# Nanobody replacements at a helical face of bacterial acylphosphatase

The nanobody covers a surface of bacterial acylphosphatase formed by two helical stretches and their adjoining loops. Nothing here has been assayed: the structures and all effects on binding are a model's predictions.

Target sequence: MVMALRTVYLLVTGKVQGVFFRQSTRRTAQALGLCGYVRNLASGQVEALVQGESSAVQVLITYCSTGPERARVDRLDQEELSSENLHQFLTLMGVDSIGEGFSLLPDR

Starting nanobody: EVQLVESGGGLVQAGGSLRLSCAASGSIISKAFMGWYRQAPGKQRVVVASIHFDGITNYSNSVKGRFTISRDNAKNTVYLQMNSLKPEDTAVYYCWLLTRDGEDYWGQGTQVTVSS

This is the structural model for those sequences.
Amino acid sequence: MVMALRTVYLLVTGKVQGVFFRQSTRRTAQALGLCGYVRNLASGQVEALVQGESSAVQVLITYCSTGPERARVDRLDQEELSSENLHQFLTLMGVDSIGEGFSLLPDR
Amino acid sequence: EVQLVESGGGLVQAGGSLRLSCAASGSIISKAFMGWYRQAPGKQRVVVASIHFDGITNYSNSVKGRFTISRDNAKNTVYLQMNSLKPEDTAVYYCWLLTRDGEDYWGQGTQVTVSS
Repeated sequence: MVMALRTVYLLVTGKVQGVFFRQSTRRTAQALGLCGYVRNLASGQVEALVQGESSAVQVLITYCSTGPERARVDRLDQEELSSENLHQFLTLMGVDSIGEGFSLLPDR
Repeated sequence: EVQLVESGGGLVQAGGSLRLSCAASGSIISKAFMGWYRQAPGKQRVVVASIHFDGITNYSNSVKGRFTISRDNAKNTVYLQMNSLKPEDTAVYYCWLLTRDGEDYWGQGTQVTVSS
């Protein structure tokens, strides 16, 4: 009845801004029924927080390792987040909560 | 336009096997992320198996070791070999295709029923 949630933070390094990466990630996450967010960072990286059913989360991670055709992903860093750590992590990232869908957040 | 045509569903006794097929047109499967969802009565669709265009596969824990996803690029077709079927595998199975830009396409679904 209650599905186990997996929460993963992703940090994508490479030619990943200005290449439709955030938009394609959001579309992919929505197709997979995942919650979370994606946004550009001032460093030139893209970050995402992804939450949902474990195998769907894994599909998104695999997708982000390559990204859309115009992107070049040089590195994908991952960090698993426990339910106990999630609230504090979101506070540090300036995010109030994970909503019902997958959001495209303003750059940070 | 992208079209996905599923086949191979049916009624099978527990412990049996089925092979689902998904023929694609309008997209080249070697350049797409493809897979299978299933939806049991009263439940949400869940990912069963996927195959990335680089060949990386993923499986849900409930089917790992029993199901195998594969593709035949010459036939533009993705397969799901389902072995050791259990009644809890009963569902409508949907083929899906995800472009690199995140556009998704779905088949009409094929019923798999596993009797105990």

Numbering runs sequentially along each chain and follows no antibody scheme. At the start, the binder's CDR1 and CDR2 lie against the target helix bearing Val59, Thr62, Tyr63 and Thr66. CDR3 reaches target Arg27, Thr28 and Ala31 on the other helix, along with loop residues Phe20, Gly67, Pro68 and Glu69. Each mutant is made from the incumbent, the best design so far, and compared with it.

## 1. Ile56 to Asp and Gly102 to Glu

In terms of predicted binding, Ile56 to Asp with Gly102 to Glu makes the binder inferior to the incumbent. Ile56 in CDR2 rests against target Thr62, while Gly102 in CDR3 grazes target Ser24, Arg27, Thr28 and Tyr63. The mutant cannot be placed reliably, so lost packing and crowding remain only possible causes. The starting design stays.

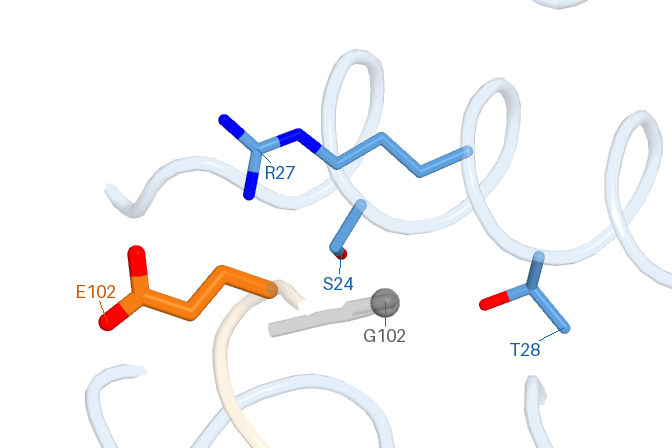
Gly102 to Glu, overlaid on the earlier pose, with the old residue gray, the new side chain orange and target Ser24, Arg27 and Thr28 blue. Here and below, any dashes link polar atoms that lie close in one sampled model; some don't hold up in repeat predictions, and the text doesn't count them.

## 2. Arg100 to Asp and Asp104 to Arg

Relative to the incumbent, Arg100 to Asp with Asp104 to Arg makes the modelled interaction weaker. In CDR3, Arg100 hydrogen-bonds to the backbone of target Gly67 and Pro68 and lies along Pro68 and Glu69, while Asp104 meets target Ala31. The mutant has no dependable pose and is dropped. A short, acidic side chain plausibly suits the Glu69 loop poorly, although either replacement could be responsible.

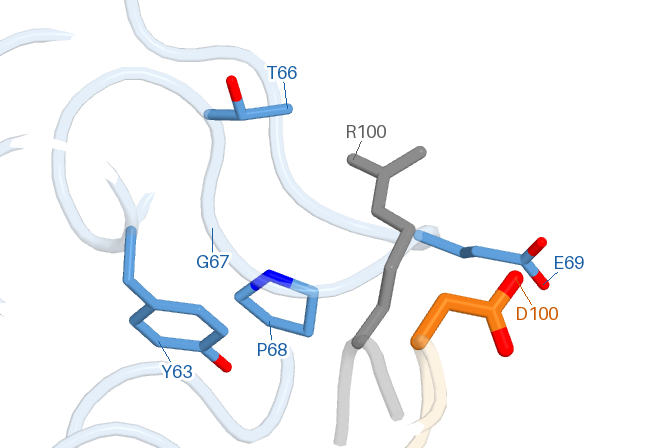
Arg100 to Asp, overlaid on the earlier pose beside target Gly67, Pro68 and Glu69.

## 3. Asp54 to Asn and Thr57 to Ile

The predicted affinity of the mutant with Asp54 to Asn and Thr57 to Ile comes out ahead of the incumbent's. In CDR2, Asp54 brushes target Thr66, and the neutral Asn54 brushes Ser65 as well. Residue 57 makes no lasting contact in either form. These contacts do not explain the gain. Both replacements are carried forward.

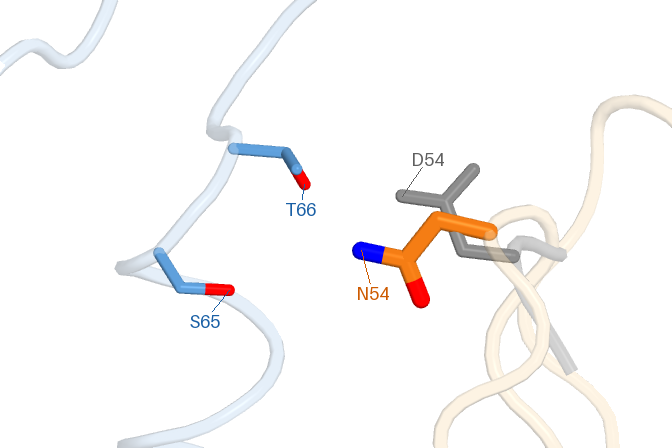
Asp54 to Asn beside target Ser65 and Thr66.

## 4. Asp101 to Ile and Gly102 to Leu

When Asp101 to Ile and Gly102 to Leu enter the incumbent, predicted binding is greatly weakened. Asp101 sits against target Phe20, and its backbone hydrogen-bonds to target Arg27. Bulky hydrophobic residues may distort this part of CDR3, where glycine allows close approach and unusual backbone angles. The mutant's placement is too uncertain to confirm this, and the pair is discarded.

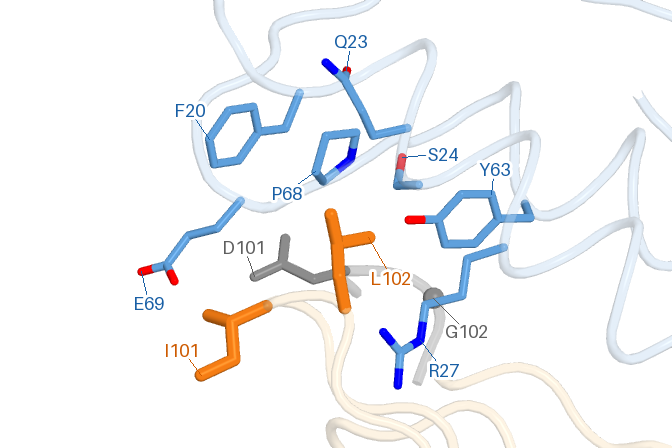
Asp101 to Ile and Gly102 to Leu near target Phe20, Ser24, Arg27 and Tyr63.

## 5. Phe53 to His and Trp96 to Leu

The binder receives Phe53 to His and Trp96 to Leu, and the predicted outcome is essentially no change. In CDR2, His53 packs against and hydrogen-bonds to target Thr66, which the incumbent's Phe53 only skims. In CDR3, Leu96 gives up tryptophan's contact with target Val59 and merely grazes Leu32.

Elsewhere, binder Tyr37 gains packing with target Leu32, and binder His52 bonds to the backbone of target Thr62. Binder Phe33 and Leu98 lose their packing with target Tyr63 and Thr28, respectively. Gains and losses may cancel, and the incumbent stays.

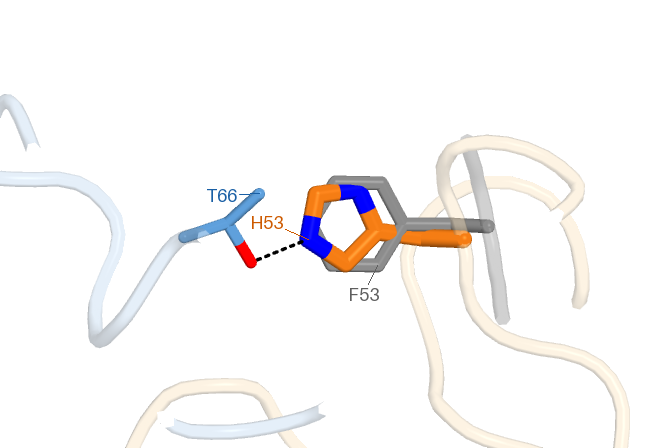
Phe53 to His beside target Thr66.

## 6. Phe33 to Leu and Arg100 to Lys

Phe33 to Leu with Arg100 to Lys is expected to make the binder inferior to the incumbent. Phe33 in CDR1 covers target Val59, Thr62 and Tyr63, whereas leucine reaches only Val59. Lys100 forms a salt bridge with target Glu69 but lacks arginine's hydrogen bonds to the loop backbone. Positive charge alone may therefore be insufficient, though the paired replacement leaves this open. Neither is kept.

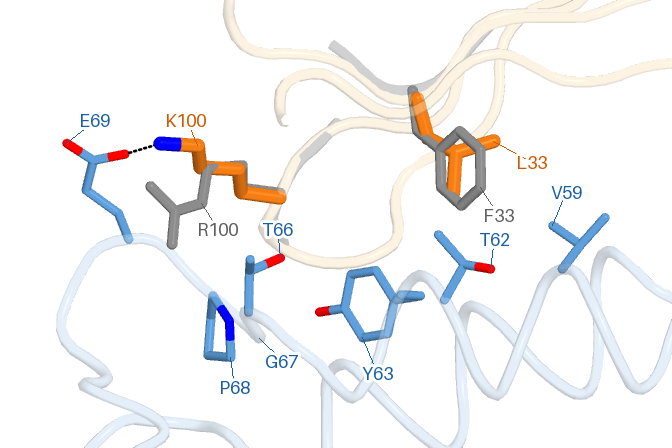
Arg100 to Lys and Phe33 to Leu with target Val59, Tyr63, Pro68 and Glu69.

## 7. Phe33 to Asp and Glu103 to Met

Relative to the incumbent, Phe33 to Asp with Glu103 to Met makes the computed interaction neither stronger nor weaker. Asp33 retains only a glancing contact with target Tyr63. Met103 in CDR3 lies against target Arg27, with which Glu103 forms a salt bridge in the starting design but little contact in the incumbent. Either the new packing offsets the lost ring, or the ring contributes little. The incumbent is retained.

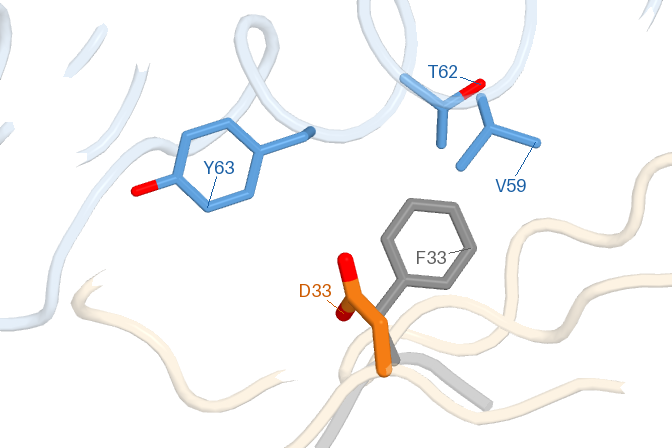
Phe33 to Asp facing target Val59, Thr62 and Tyr63.

## 8. Leu98 to Ile and Glu103 to Asp

Set against the incumbent, the mutant with Leu98 to Ile and Glu103 to Asp comes out far ahead in predicted affinity. Ile98 in CDR3 keeps leucine's contact with target Thr28 and adds the hydrophobic Leu32. The shorter Asp103 turns a marginal contact with target Arg27 into a salt bridge. Both replacements preserve chemistry while altering shape, which suggests a closer fit to this helix. Their contributions cannot be separated, and both are carried forward.

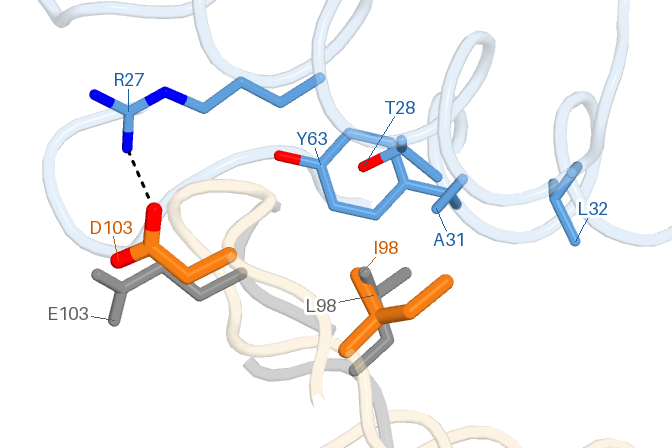
Leu98 to Ile and Glu103 to Asp against target Arg27, Thr28, Ala31 and Leu32.

## 9. Asn54 to His and Arg100 to Gly

When Asn54 to His and Arg100 to Gly are introduced, modelled binding is greatly weakened. Gly100 keeps the main-chain hydrogen bond to target Tyr63 but has no side chain to engage Gly67, Pro68 or Glu69. His54 stays in light contact with target Thr66 and leaves Ser65. The lost arginine seems the likelier cause, and the mutant is rejected.

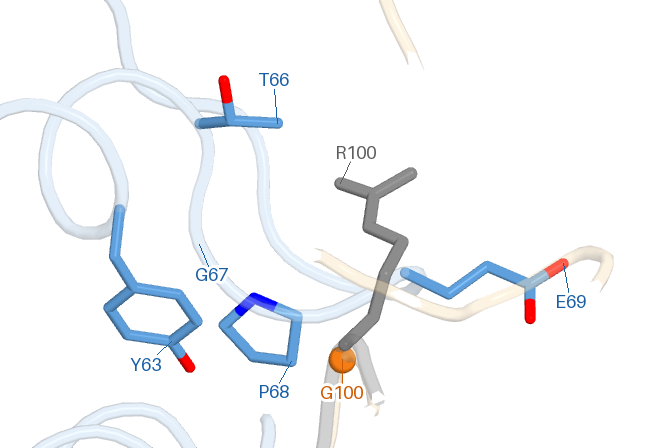
Arg100 to Gly beside target Tyr63, Gly67, Pro68 and Glu69.

## 10. Phe33 to Trp and Gly102 to Asp

The replacements are Phe33 to Trp and Gly102 to Asp, and the predicted outcome is a steep decline. Tryptophan enlarges a ring already against target Val59, Thr62 and Tyr63, while aspartate adds bulk and charge where glycine skims both helices. Either could crowd the interface, but no trustworthy pose shows the new contacts. The incumbent stands.

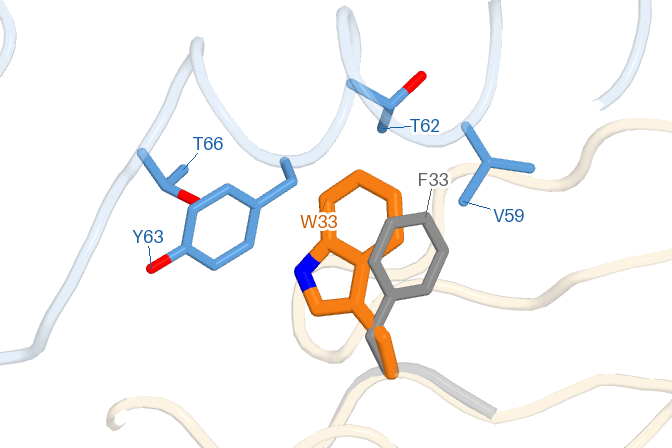
Phe33 to Trp, overlaid on the earlier pose near target Val59, Thr62, Tyr63 and Thr66.

## 11. Asn54 to Glu and Arg100 to Gly

In terms of computed binding, Asn54 to Glu with Arg100 to Gly leaves the binder inferior to the incumbent. Gly100 again retains only its backbone bond to target Tyr63, and Glu54 grazes target Thr66. Binder Lys31 now settles against target Glu69, which may soften the loss compared with mutant 9. Neither replacement is kept.

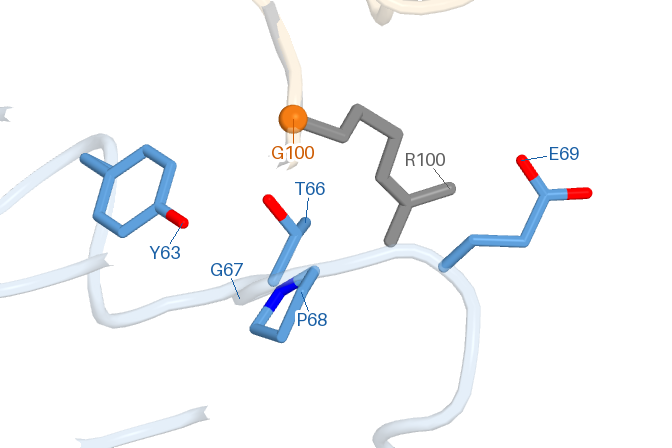
Arg100 to Gly with target Tyr63, Thr66, Pro68 and Glu69.

## 12. Arg100 to Asn

Relative to the incumbent, Arg100 to Asn makes the predicted interaction much weaker. Asn100 preserves the backbone bond to target Tyr63 and the contact with Pro68. It loses the packing with Glu69 and the hydrogen bonds to the Gly67 and Pro68 backbone. This replacement isolates position 100 and suggests that arginine's reach and guanidinium donors secure the target loop. Arg100 stays.

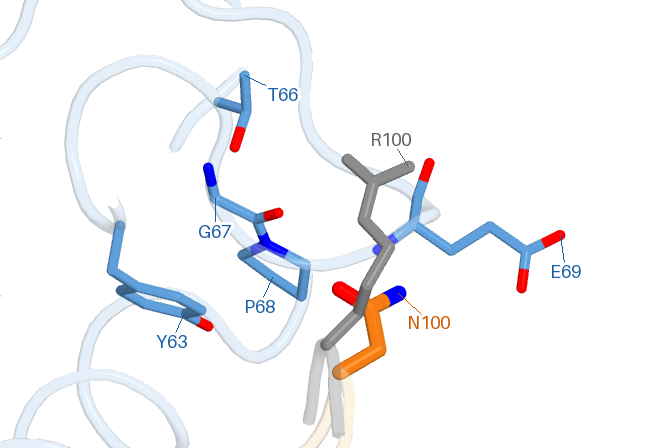
Arg100 to Asn facing target Gly67, Pro68 and Glu69.

## 13. Asp104 to Ala

The computed affinity of the Asp104 to Ala mutant comes out ahead of the incumbent's. Alanine touches target Ala31 more lightly than aspartate does, and binder framework residue Gln44 gains a contact with target Met3. Removing a carboxylate beside a nonpolar residue may lower the cost of shedding water on binding. Ala104 is carried forward.

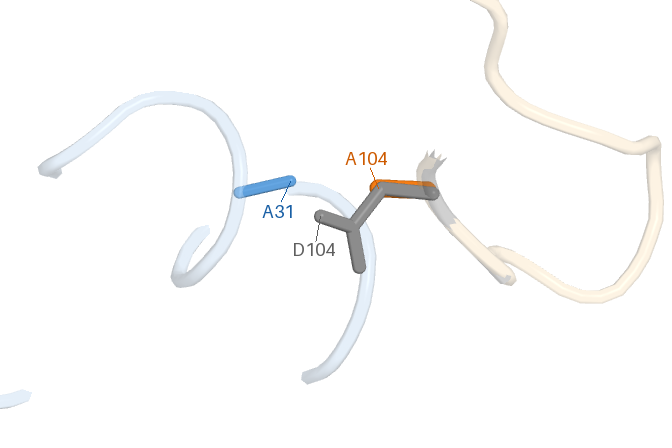
Asp104 to Ala beside target Ala31.

## 14. Phe33 to Thr and His52 to Asn

When Phe33 to Thr and His52 to Asn are introduced, predicted binding is improved. Thr33 makes no persistent contact, giving up target Val59, Thr62 and Tyr63. In CDR2, His52 packs against target Thr62 and Thr66 and hydrogen-bonds to the latter, whereas Asn52 only brushes Thr62. The contacts therefore do not account for the improvement. Both replacements join the incumbent.

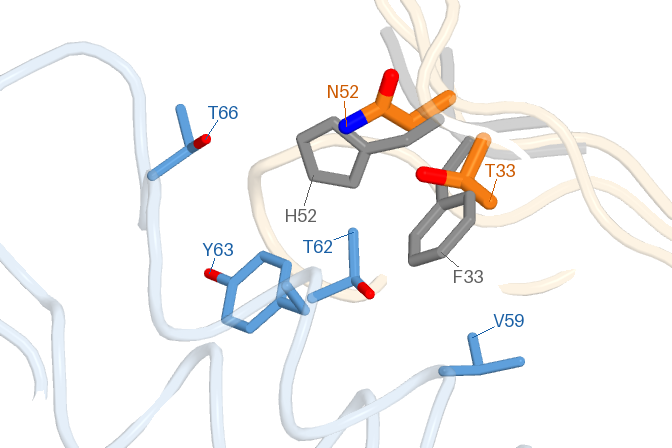
His52 to Asn and Phe33 to Thr opposite target Val59, Thr62, Tyr63 and Thr66.

## 15. Ile29 to Val

The binder receives Ile29 to Val, and the expected outcome for binding is no appreciable change. Neither side chain at this CDR1 position engages the target consistently, so trimming one carbon probably leaves the interface undisturbed. Ile29 is retained.

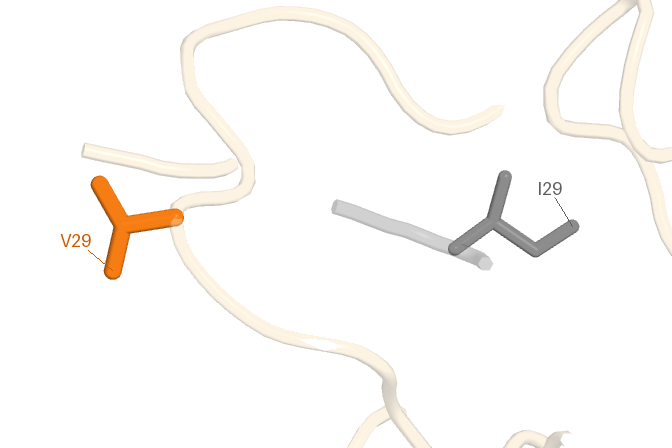
Ile29 to Val, with the old binder overlaid on the new pose and no target residue near enough to draw.

## 16. Ile56 to Pro and Ile98 to Leu

Ile56 to Pro with Ile98 to Leu is predicted to make the binder inferior to the incumbent. Pro56 still rests on target Thr62, now joined by binder Asn52. Ile98 spans target Thr28, Ala31 and Leu32 in the incumbent, but leucine holds only Leu32. This narrower coverage agrees with mutant 8, although proline could also strain CDR2. Both isoleucines stay.

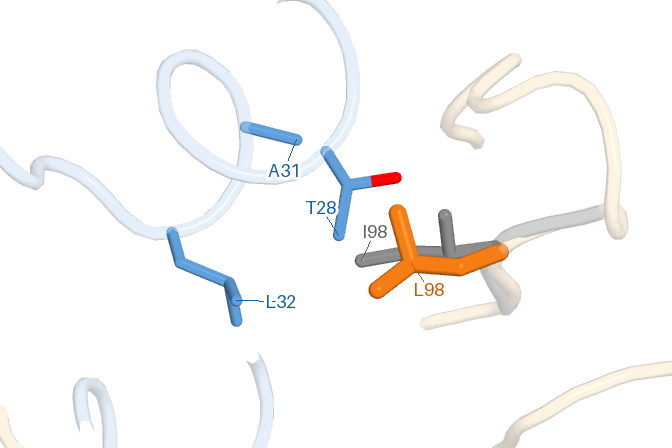
Ile98 to Leu against target Thr28, Ala31 and Leu32.

## 17. Ser50 to Tyr

Relative to the incumbent, Ser50 to Tyr makes the modelled interaction much weaker. Ser50 in CDR2 scarcely reaches target Val59, whereas tyrosine packs against Val59 and Thr62 and hydrogen-bonds to Thr62 and the Gln58 backbone. However, binder Asn58 loses its packing with target Gln58 and its bond to Thr62, and binder Val47 shifts from target Ala56 to Val59. The large ring apparently displaces contacts worth more than its own, and Ser50 stays.

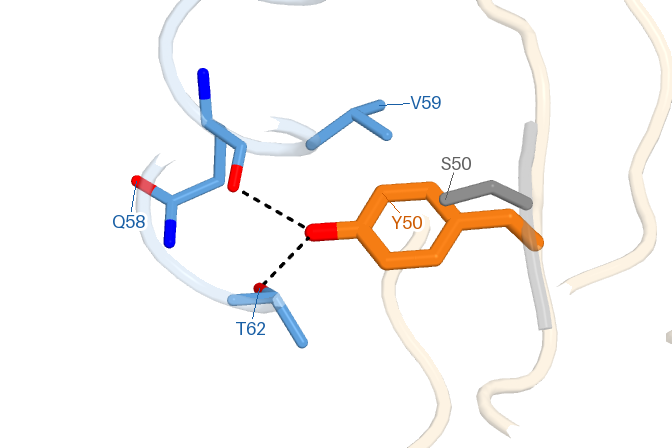
Ser50 to Tyr beside target Gln58, Val59 and Thr62.

## The final design

Mutant 14 is the best design overall, with predicted binding far better than the starting nanobody's. It carries Phe33 to Thr, His52 to Asn, Asp54 to Asn, Thr57 to Ile, Leu98 to Ile, Glu103 to Asp and Asp104 to Ala, and its interface is modelled with confidence.

Final sequence: EVQLVESGGGLVQAGGSLRLSCAASGSIISKATMGWYRQAPGKQRVVVASINFNGIINYSNSVKGRFTISRDNAKNTVYLQMNSLKPEDTAVYYCWLITRDGDAYWGQGTQVTVSS

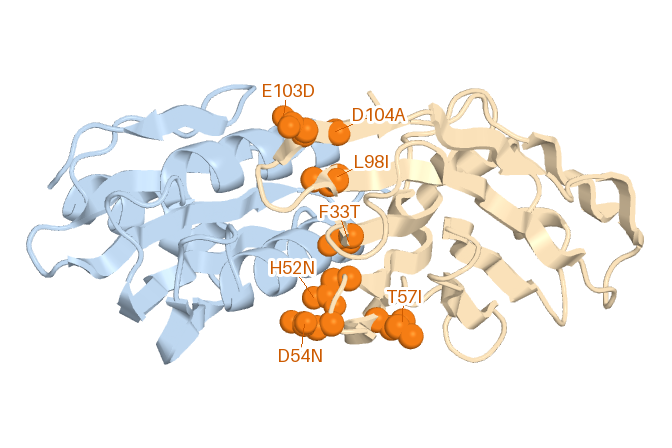
The final complex, with the target pale blue, the binder pale orange and side chains that differ from the start as orange spheres.

## What this target wants from a binder

The predictions favor a CDR3 with arginine at 100, long enough to hydrogen-bond to the backbone of target Gly67 and Pro68 while lying against Glu69. Every mutant lacking it fares worse. They also favor, as a pair, the β-branched Ile98 against target Thr28, Ala31 and Leu32 and the short, acidic Asp103 opposite target Arg27. At binder position 104, small, neutral alanine is preferred to aspartate.

Binder Val47, Phe53, Ile56 and Trp96 supply nonpolar packing along the target helix from Ser55 to Thr66, where binder Asn58 hydrogen-bonds to target Thr62. Framework residues Arg45 and Trp106 meet target Ala31. None of these binder residues is tested alone. An aromatic ring at binder position 33 appears dispensable.

The predictions disfavor tyrosine in place of the small Ser50, despite the contacts it adds. On evidence from paired replacements only, they also favor keeping binder Asp101 against target Phe20 and avoiding acidic or bulky side chains in place of binder Gly102.